# Nanobody replacements against a polyhydroxyalkanoic acid system protein

The target is a polyhydroxyalkanoic acid system protein from Betaproteobacteria, possibly a single domain of it.

Target sequence: MSEIRVCREHGVTLKRARKGAERIAEELGEEFGLDHEWDGNTLRFQRMGVTGHIEVGKKEVEIYVKLGFLLIALRPRIEHEINKFFDENFGPAG

Starting nanobody, numbered sequentially along the chain: QVQLVESGGGLVQAGGSLRLSCAASGSILSKYDTGWYRQAPGKQRELVAAILYNGMTYYADSVKGRFTLSRDNAKNTVYLQMNSLKPEDTAVYYCNVDDGGDYWGQGTQVTVSS

Predicted starting complex, target first:
Amino acid sequence: MSEIRVCREHGVTLKRARKGAERIAEELGEEFGLDHEWDGNTLRFQRMGVTGHIEVGKKEVEIYVKLGFLLIALRPRIEHEINKFFDENFGPAG
Amino acid sequence: QVQLVESGGGLVQAGGSLRLSCAASGSILSKYDTGWYRQAPGKQRELVAAILYNGMTYYADSVKGRFTLSRDNAKNTVYLQMNSLKPEDTAVYYCNVDDGGDYWGQGTQVTVSS
């Protein structure tokens, strides 16, 4: 599987959810060397070997990540980090 | 055309050390992620260690604490320092650069005797 998709209900305001998504993107950027930018309520990120976005809705936050050759081998680690960052910013999946 | 040359393999007793080198031409390693893989006979090729273009490193659990990956940008070379070697580390070691293509070196044999 070259794709990771995680979706969580956030239970906060849109403004707070956007701040949480920004923190997640910053943490992923530190770990994996990603830059990010907002497009409305979608936070987009990419570099060689990774593309993706975080979609911030009124009730849910969803991340989608597509991985290239080397990072596919690290998928379990990356998926674990993504879930950890979501737990830290939005609480554990219920 | 990217070319990768692995070197530094050999026969070593358990507990010993080796340093593998991956020298590249036709690609700048500091712009891309680089990984060291290994393949033992009858097994699938597995990622051992990776260095991302931003300098972050990752290691398989089986080698963490024993192997150290580094990059010399001036020489366009990635190194894998392997310490406290075990017989189960015996494999052909390959480097790979993820620049959108699928480039592998020819590999270097590491044999660890008990």

All structures and binding effects here are computed, so treat them as plausible estimates that nobody has measured.

## Round 1: alanine 50 to serine

Ala50, in the nanobody's CDR2, grazes the target's Leu70 and Leu74. The serine variant is a poorer predicted binder than the starting design, which remains the baseline. It cannot be placed reliably on the target, possibly because a hydroxyl finds no hydrogen-bond partner beside those leucines.

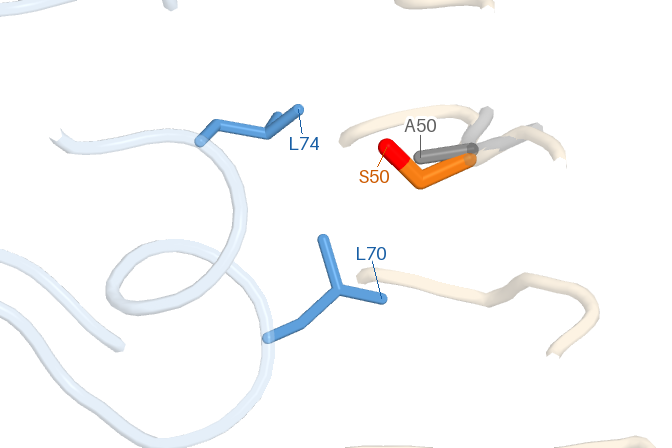
Alanine 50 to serine, overlaid on the earlier pose near Leu70 and Leu74, with the old side chain gray, the new one orange and target residues blue. These views use one predicted model apiece and draw its polar contacts as dashes; the text counts only contacts that most of the models share.

## Round 2: asparagine 54 to aspartate, tyrosine 58 to lysine

Both sit in CDR2. Asn54 rests against target Gly33, while Tyr58 hydrogen-bonds to target Glu31 and lies against it, Phe32, Leu74 and Arg77.

This pair ranks lower, and its binding mode is uncertain. Lysine may suffer from lacking a ring and bringing positive charge near Arg77, but aspartate near the target's glutamates could also be responsible.

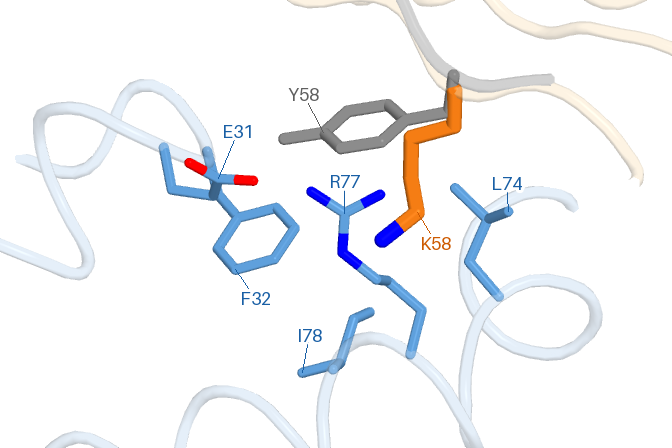
Tyrosine 58 to lysine, overlaid on the earlier pose near target Glu31, Phe32, Leu74 and Arg77.

## Round 3: aspartate 33 to tryptophan, aspartate 98 to lysine

Asp33 in CDR1 forms a salt bridge with target Arg47, and Asp98 in CDR3 hydrogen-bonds to the backbone of target Leu70. Both also touch Leu70.

Predicted binding is reduced, with no dependable pose. Tryptophan cannot make the salt bridge and lysine cannot accept a hydrogen bond, so either loss could matter.

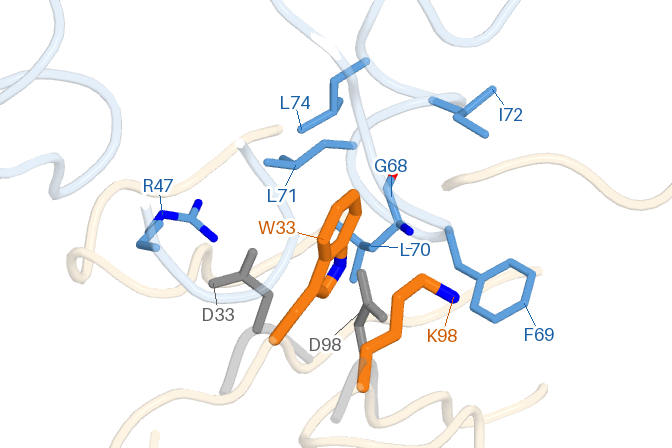
Aspartate 33 to tryptophan and aspartate 98 to lysine, overlaid on the earlier pose near target Arg47 and Leu70.

## Round 4: glycine 35 to leucine, glycine 100 to tyrosine

Gly35 in CDR1 just reaches target Leu70, and Gly100 in CDR3 brushes target Met48. The variant is predicted to bind worse and has no clear placement. Large side chains may not fit here, or the backbone may need glycine's flexibility.

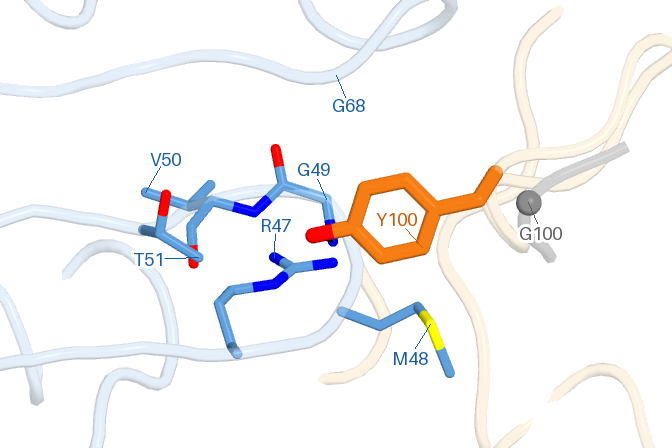
Glycine 100 to tyrosine, with target Arg47, Met48 and Gly49.

## Round 5: leucine 52 to phenylalanine, aspartate 98 to threonine

Leu52 in CDR2 sits against target Phe32, and Asp98 holds the backbone of target Leu70. Together the replacements give a poorer predicted binder whose pose is unresolved. The larger ring might crowd Phe32, or threonine might miss the backbone bond.

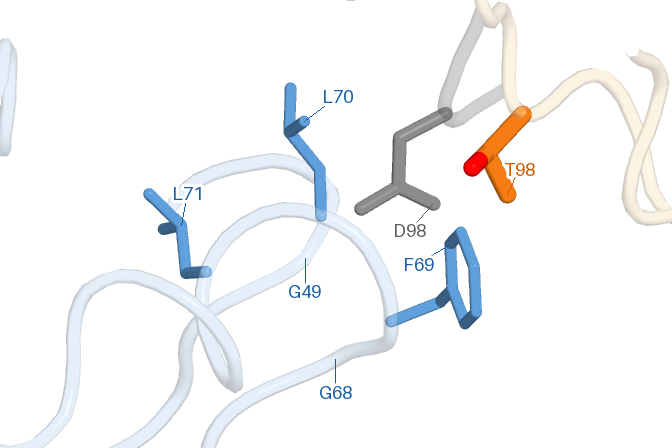
Aspartate 98 to threonine, with target Phe69, Leu70 and Leu71.

## Round 6: tyrosine 53 to glutamate, tyrosine 58 to valine

Tyr53 in CDR2 hydrogen-bonds to the target's Gly33 backbone and leans on Gly33 and Arg47. Tyr58 spans target Glu31, Phe32, Leu74 and Arg77.

The design ranks lower, without a trustworthy pose. Removing both rings probably costs contact area, though their shares cannot be separated.

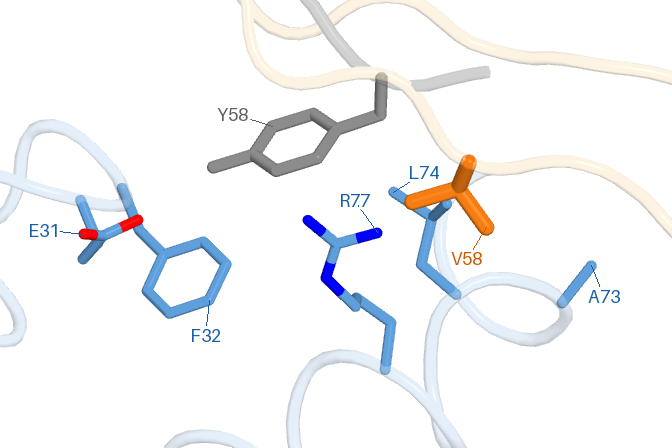
Tyrosine 58 to valine, with target Glu31, Phe32, Leu74 and Arg77.

## Round 7: tyrosine 53 to aspartate, asparagine 54 to leucine

These neighbors both touch target Gly33, and Tyr53 also reaches Arg47. Predicted binding is reduced, and the docking is uncertain. Aspartate may be too short to stand in for tyrosine, while leucine offers no polar group to the target's backbone.

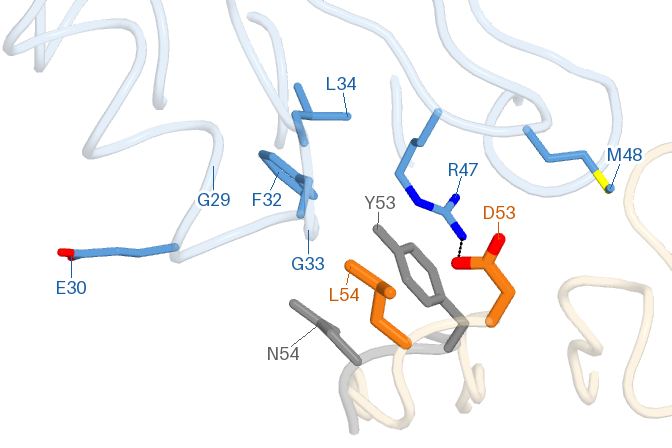
Tyrosine 53 to aspartate and asparagine 54 to leucine, with target Glu30, Gly33 and Arg47.

## Round 8: asparagine 54 to valine, tyrosine 58 to glutamine

Asn54 contacts target Gly33, and Tyr58 covers the surface from target Glu31 to Arg77. This variant is predicted to bind worse, so the starting design is still the baseline. With no reliable pose, I can only suspect the lost polarity at 54 or the lost ring at 58.

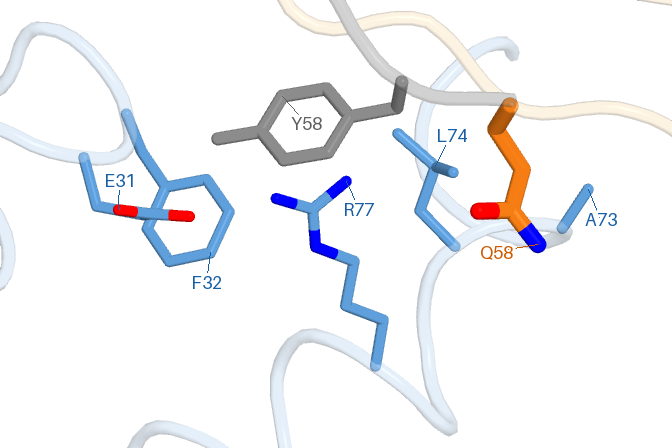
Tyrosine 58 to glutamine, with target Glu31, Phe32, Leu74 and Arg77.

## Round 9: methionine 56 to arginine

Met56 in CDR2 makes only glancing contact with Glu30 and Glu31, near the end of a target helix. The arginine variant is a far better predicted binder and becomes the baseline.

Arg56 lies along Glu31 and forms a salt bridge with it. Since this is the only replacement, the credit is clear. The likely reason is that arginine keeps methionine's long reach while adding a charge that complements this acidic patch.

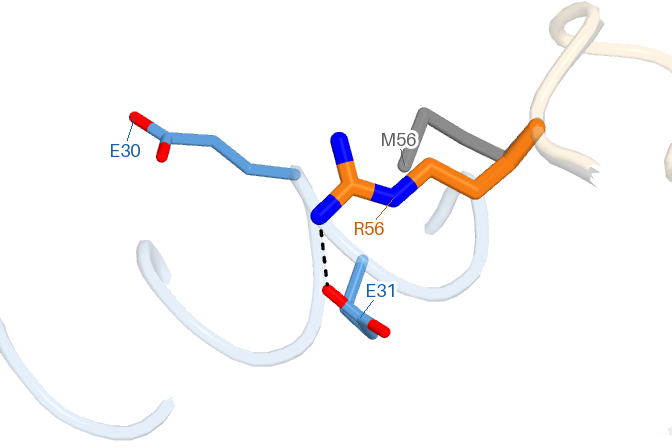
Methionine 56 to arginine, with target Glu30 and Glu31.

## Round 10: aspartate 33 to alanine, tyrosine 58 to tryptophan

In the new baseline, Asp33 pairs with target Arg47 and touches Leu70. Tyr58 hydrogen-bonds to target Glu31 and rests on Leu74 and Arg77.

The variant ranks far lower and cannot be positioned with confidence. Alanine necessarily gives up the salt bridge, but tryptophan's bulk could contribute too.

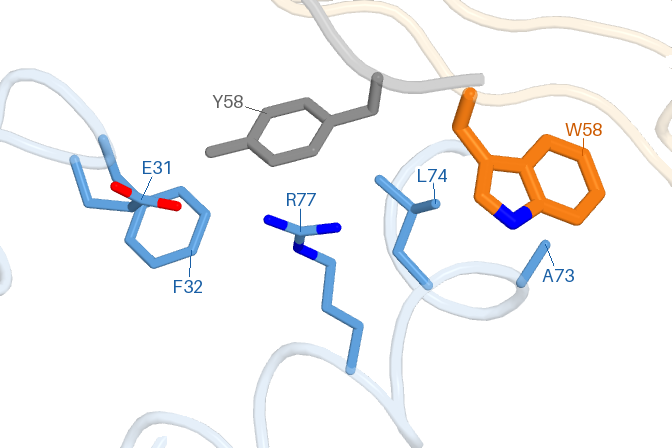
Tyrosine 58 to tryptophan, with target Glu31, Leu74 and Arg77.

## Round 11: aspartate 99 to alanine

Asp99 in CDR3 only skims target Met48. Predicted binding is essentially unchanged, and the baseline stays.

Ala99 makes the same faint contact. Elsewhere, nanobody Asn96 gains contact with target Phe69, while Asp98 loses its bond to the Leu70 backbone. These shifts may offset each other, and the charge at 99 appears dispensable.

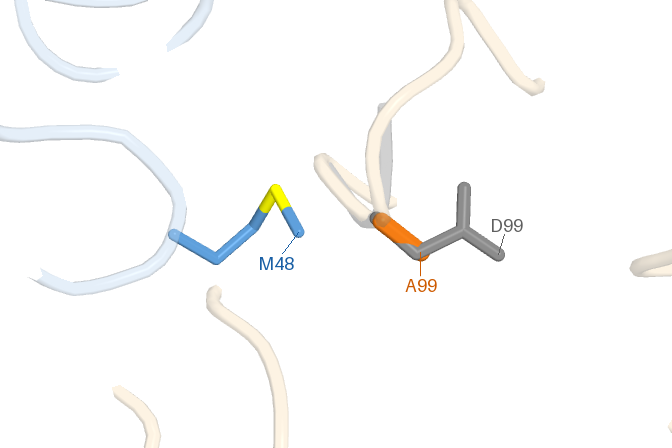
Aspartate 99 to alanine, with target Met48.

## Round 12: asparagine 54 to histidine, aspartate 99 to alanine

Asn54 touches target Gly33, and Asp99 sits at the fringe by Met48. This combination is predicted to bind better, and both replacements enter the baseline.

His54 hydrogen-bonds to the backbone of target Glu30, Glu31 and Gly33, and rests against Phe32 and Gly33. Ala99 still skims Met48, while nanobody Asn96 and Asp102 now meet target Phe69. Because Ala99 alone makes little difference, histidine probably supplies the gain. Its polar ring can both cover surface and bond to the backbone where the helix turns into a loop.

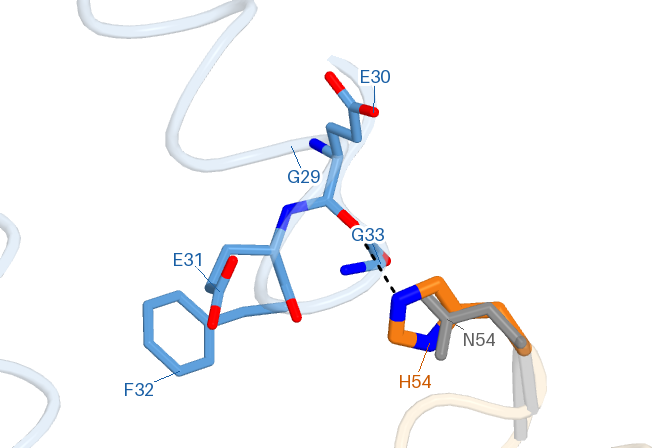
Asparagine 54 to histidine, with target Glu30, Glu31, Phe32 and Gly33.

## Round 13: asparagine 96 to methionine, aspartate 102 to asparagine

Both CDR3 residues contact target Phe69. Predicted binding is improved, and the pair is carried forward.

Met96 touches Leu70 as well as Phe69, and Asn102 stays against Phe69. A flexible, nonpolar side chain plausibly suits this hydrophobic patch, as does removing a charge beside it. Neither replacement is tested alone, so the gain belongs to the pair.

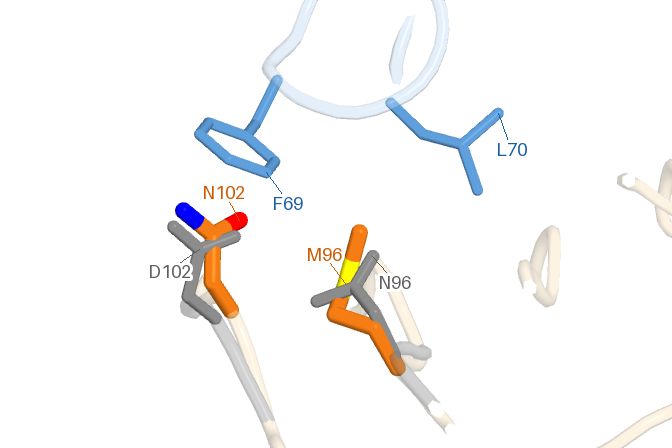
Asparagine 96 to methionine and aspartate 102 to asparagine, with target Phe69 and Leu70.

## Round 14: isoleucine 28 to aspartate, tyrosine 53 to glutamine

Ile28 in CDR1 has no consistent target contact. Tyr53 bonds to the target's Gly33 backbone and lies against Gly33 and Arg47. The variant ranks about level with the baseline and is not adopted.

Asp28 also stays clear of the target. Gln53 keeps the backbone bond and both touches and hydrogen-bonds to Arg47, which may compensate for the missing ring.

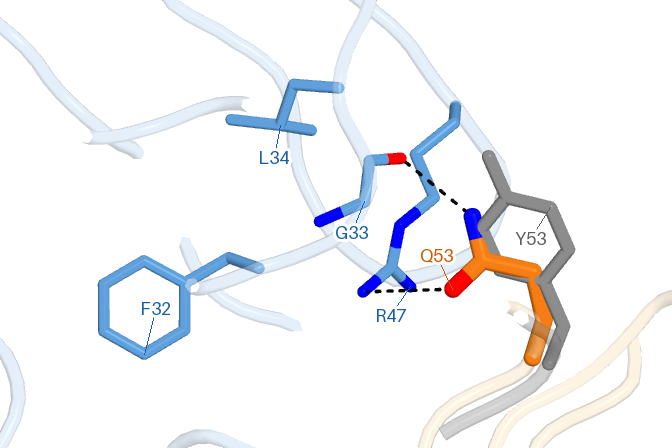
Tyrosine 53 to glutamine, with target Gly33 and Arg47.

## Round 15: lysine 31 to asparagine, tyrosine 53 to glutamine

Lys31 in CDR1 makes no lasting contact with the target, while Tyr53 engages its Gly33 and Arg47. Predicted binding hardly moves, so the baseline stands.

Asn31 remains outside the interface. Gln53 preserves the Gly33 backbone bond and contact with both residues, this time without bonding to Arg47. Position 53 apparently does not need a ring if those interactions survive.

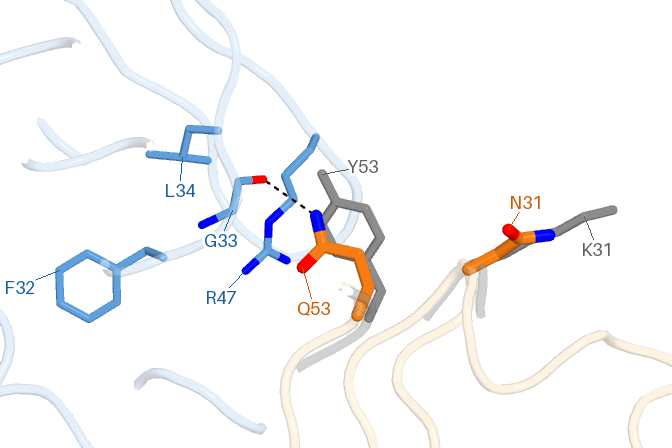
Tyrosine 53 to glutamine and lysine 31 to asparagine, with target Gly33 and Arg47.

## Round 16: threonine 57 to isoleucine, tyrosine 58 to phenylalanine

Thr57 in CDR2 has no stable target contact. In this baseline, Tyr58 rests on target Leu74 and Arg77 without a hydrogen bond. The variant is predicted to bind about equally well and is not kept.

Ile57 adds no contact, while Phe58 retains Leu74 and Arg77 and also touches Phe32. This suggests that the ring matters more than the hydroxyl at this stage.

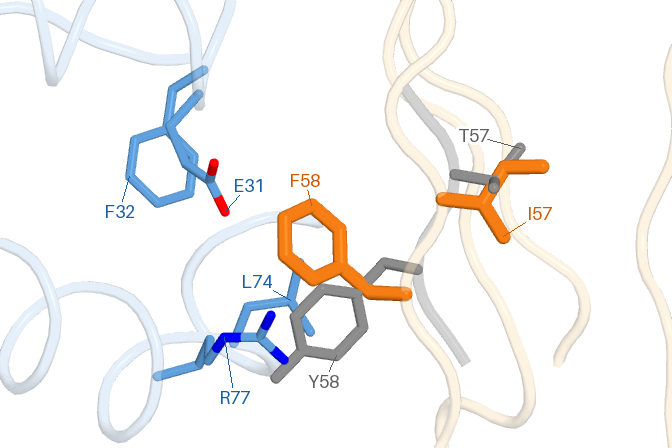
Threonine 57 to isoleucine and tyrosine 58 to phenylalanine, with target Phe32, Leu74 and Arg77.

## Round 17: aspartate 33 to leucine

Asp33 makes the salt bridge to Arg47, on a target strand, and touches target Leu70. Leucine gives a far poorer predicted binder.

Leu33 contacts Leu70 and Leu71, but the salt bridge is gone, and nanobody Tyr53 and His54 both lose their bonds to the Gly33 backbone. This single replacement suggests that the charge pair also helps position CDR2, something extra hydrophobic contact cannot replace. That fits the losses in the tryptophan and alanine variants.

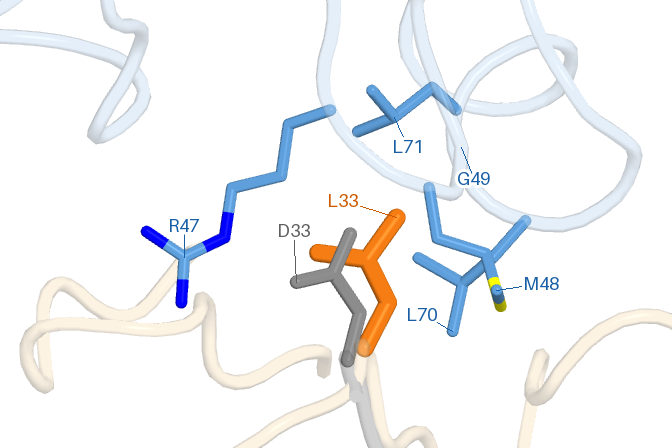
Aspartate 33 to leucine, with target Arg47, Leu70 and Leu71.

## Round 18: histidine 54 to asparagine, tyrosine 58 to leucine

His54 here bonds to the backbone of target Glu30 and Gly33 and touches Phe32 and Gly33. Tyr58 lies against target Leu74 and Arg77.

Predicted binding is greatly reduced. Asn54 keeps the Glu30 bond and still touches Gly33, but loses the Gly33 bond and the Phe32 contact. Leu58 reaches only Leu74. Both positions give up interactions, so both may contribute.

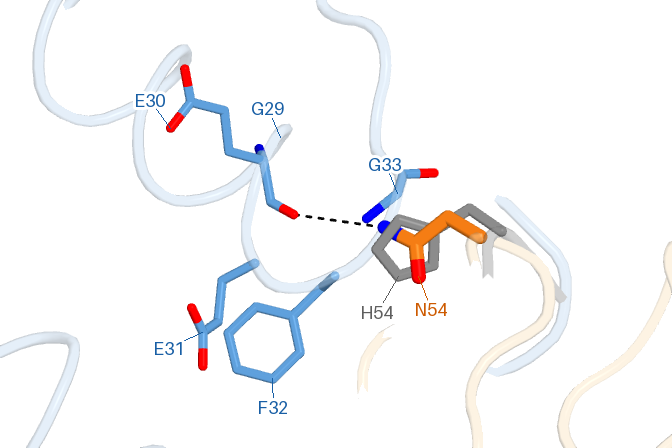
Histidine 54 to asparagine, with target Glu30, Phe32 and Gly33.

## Round 19: alanine 50 to leucine, tyrosine 58 to serine

Ala50 lightly touches target Leu70, and Tyr58 rests on target Leu74 and Arg77. This design ranks far lower than the baseline.

Leu50 now presses against Leu70 and Leu74, and framework Tyr37 gains contact with Leu70. However, Ser58 no longer reaches Arg77, and nanobody Arg56 stops lying along Glu31. The lost ring, or a shift forced by the larger leucine, may outweigh the added contacts.

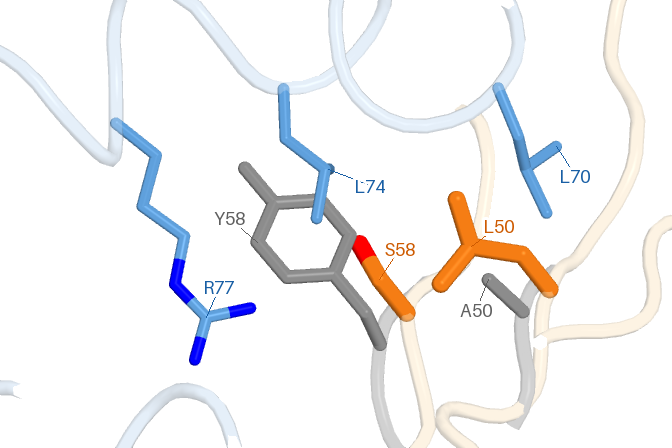
Alanine 50 to leucine and tyrosine 58 to serine, with target Leu70, Leu74 and Arg77.

## The final design and what the predictions favor

The best design is the round 13 baseline, which carries His54, Arg56, Met96, Ala99 and Asn102. It ranks far higher than the start, and its interface is predicted with confidence.

Final sequence: QVQLVESGGGLVQAGGSLRLSCAASGSILSKYDTGWYRQAPGKQRELVAAILYHGRTYYADSVKGRFTLSRDNAKNTVYLQMNSLKPEDTAVYYCMVDAGGNYWGQGTQVTVSS

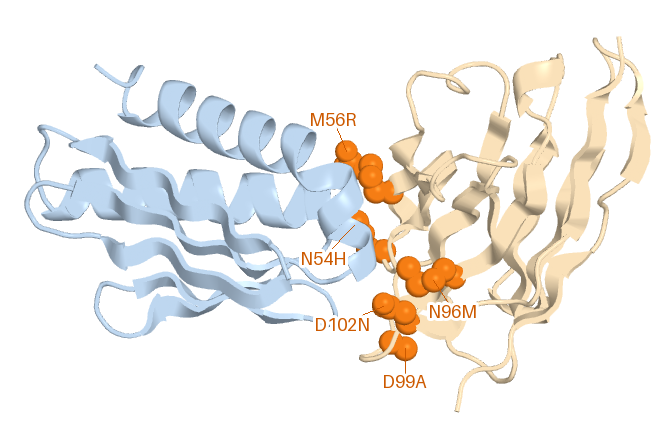
The final complex, with the target pale blue, the nanobody pale orange and the side chains that differ from the start as orange spheres.

The predictions favor complementary charges at two sites: nanobody Asp33 against target Arg47, and nanobody Arg56 against target Glu31. Between them, the target's backbone from Glu30 to Gly33 suits hydrogen-bonding side chains, with histidine at nanobody position 54 and tyrosine or glutamine at 53.

The target's hydrophobic surface favors largely uncharged cover. Nanobody Met96, Asn102 and framework Tyr37 and Trp104 surround Phe69, while Asp98 bonds to the neighboring Leu70 backbone. Nanobody Leu47 meets Ala73 and Leu74, Leu52 meets Phe32, and Tyr32 meets Met48. Position 58 appears to want tyrosine or phenylalanine across Leu74 and Arg77, although every alternative comes paired with another replacement.

The clearest things to avoid are removing the charge at nanobody position 33 and putting serine at 50. Paired results also argue, less firmly, against enlarging Gly35, Ala50, Leu52 or Gly100, placing an acid at 53, or replacing Asp98. Positions 28, 31, 57 and 99 appear tolerant of the replacements tried, with little predicted gain.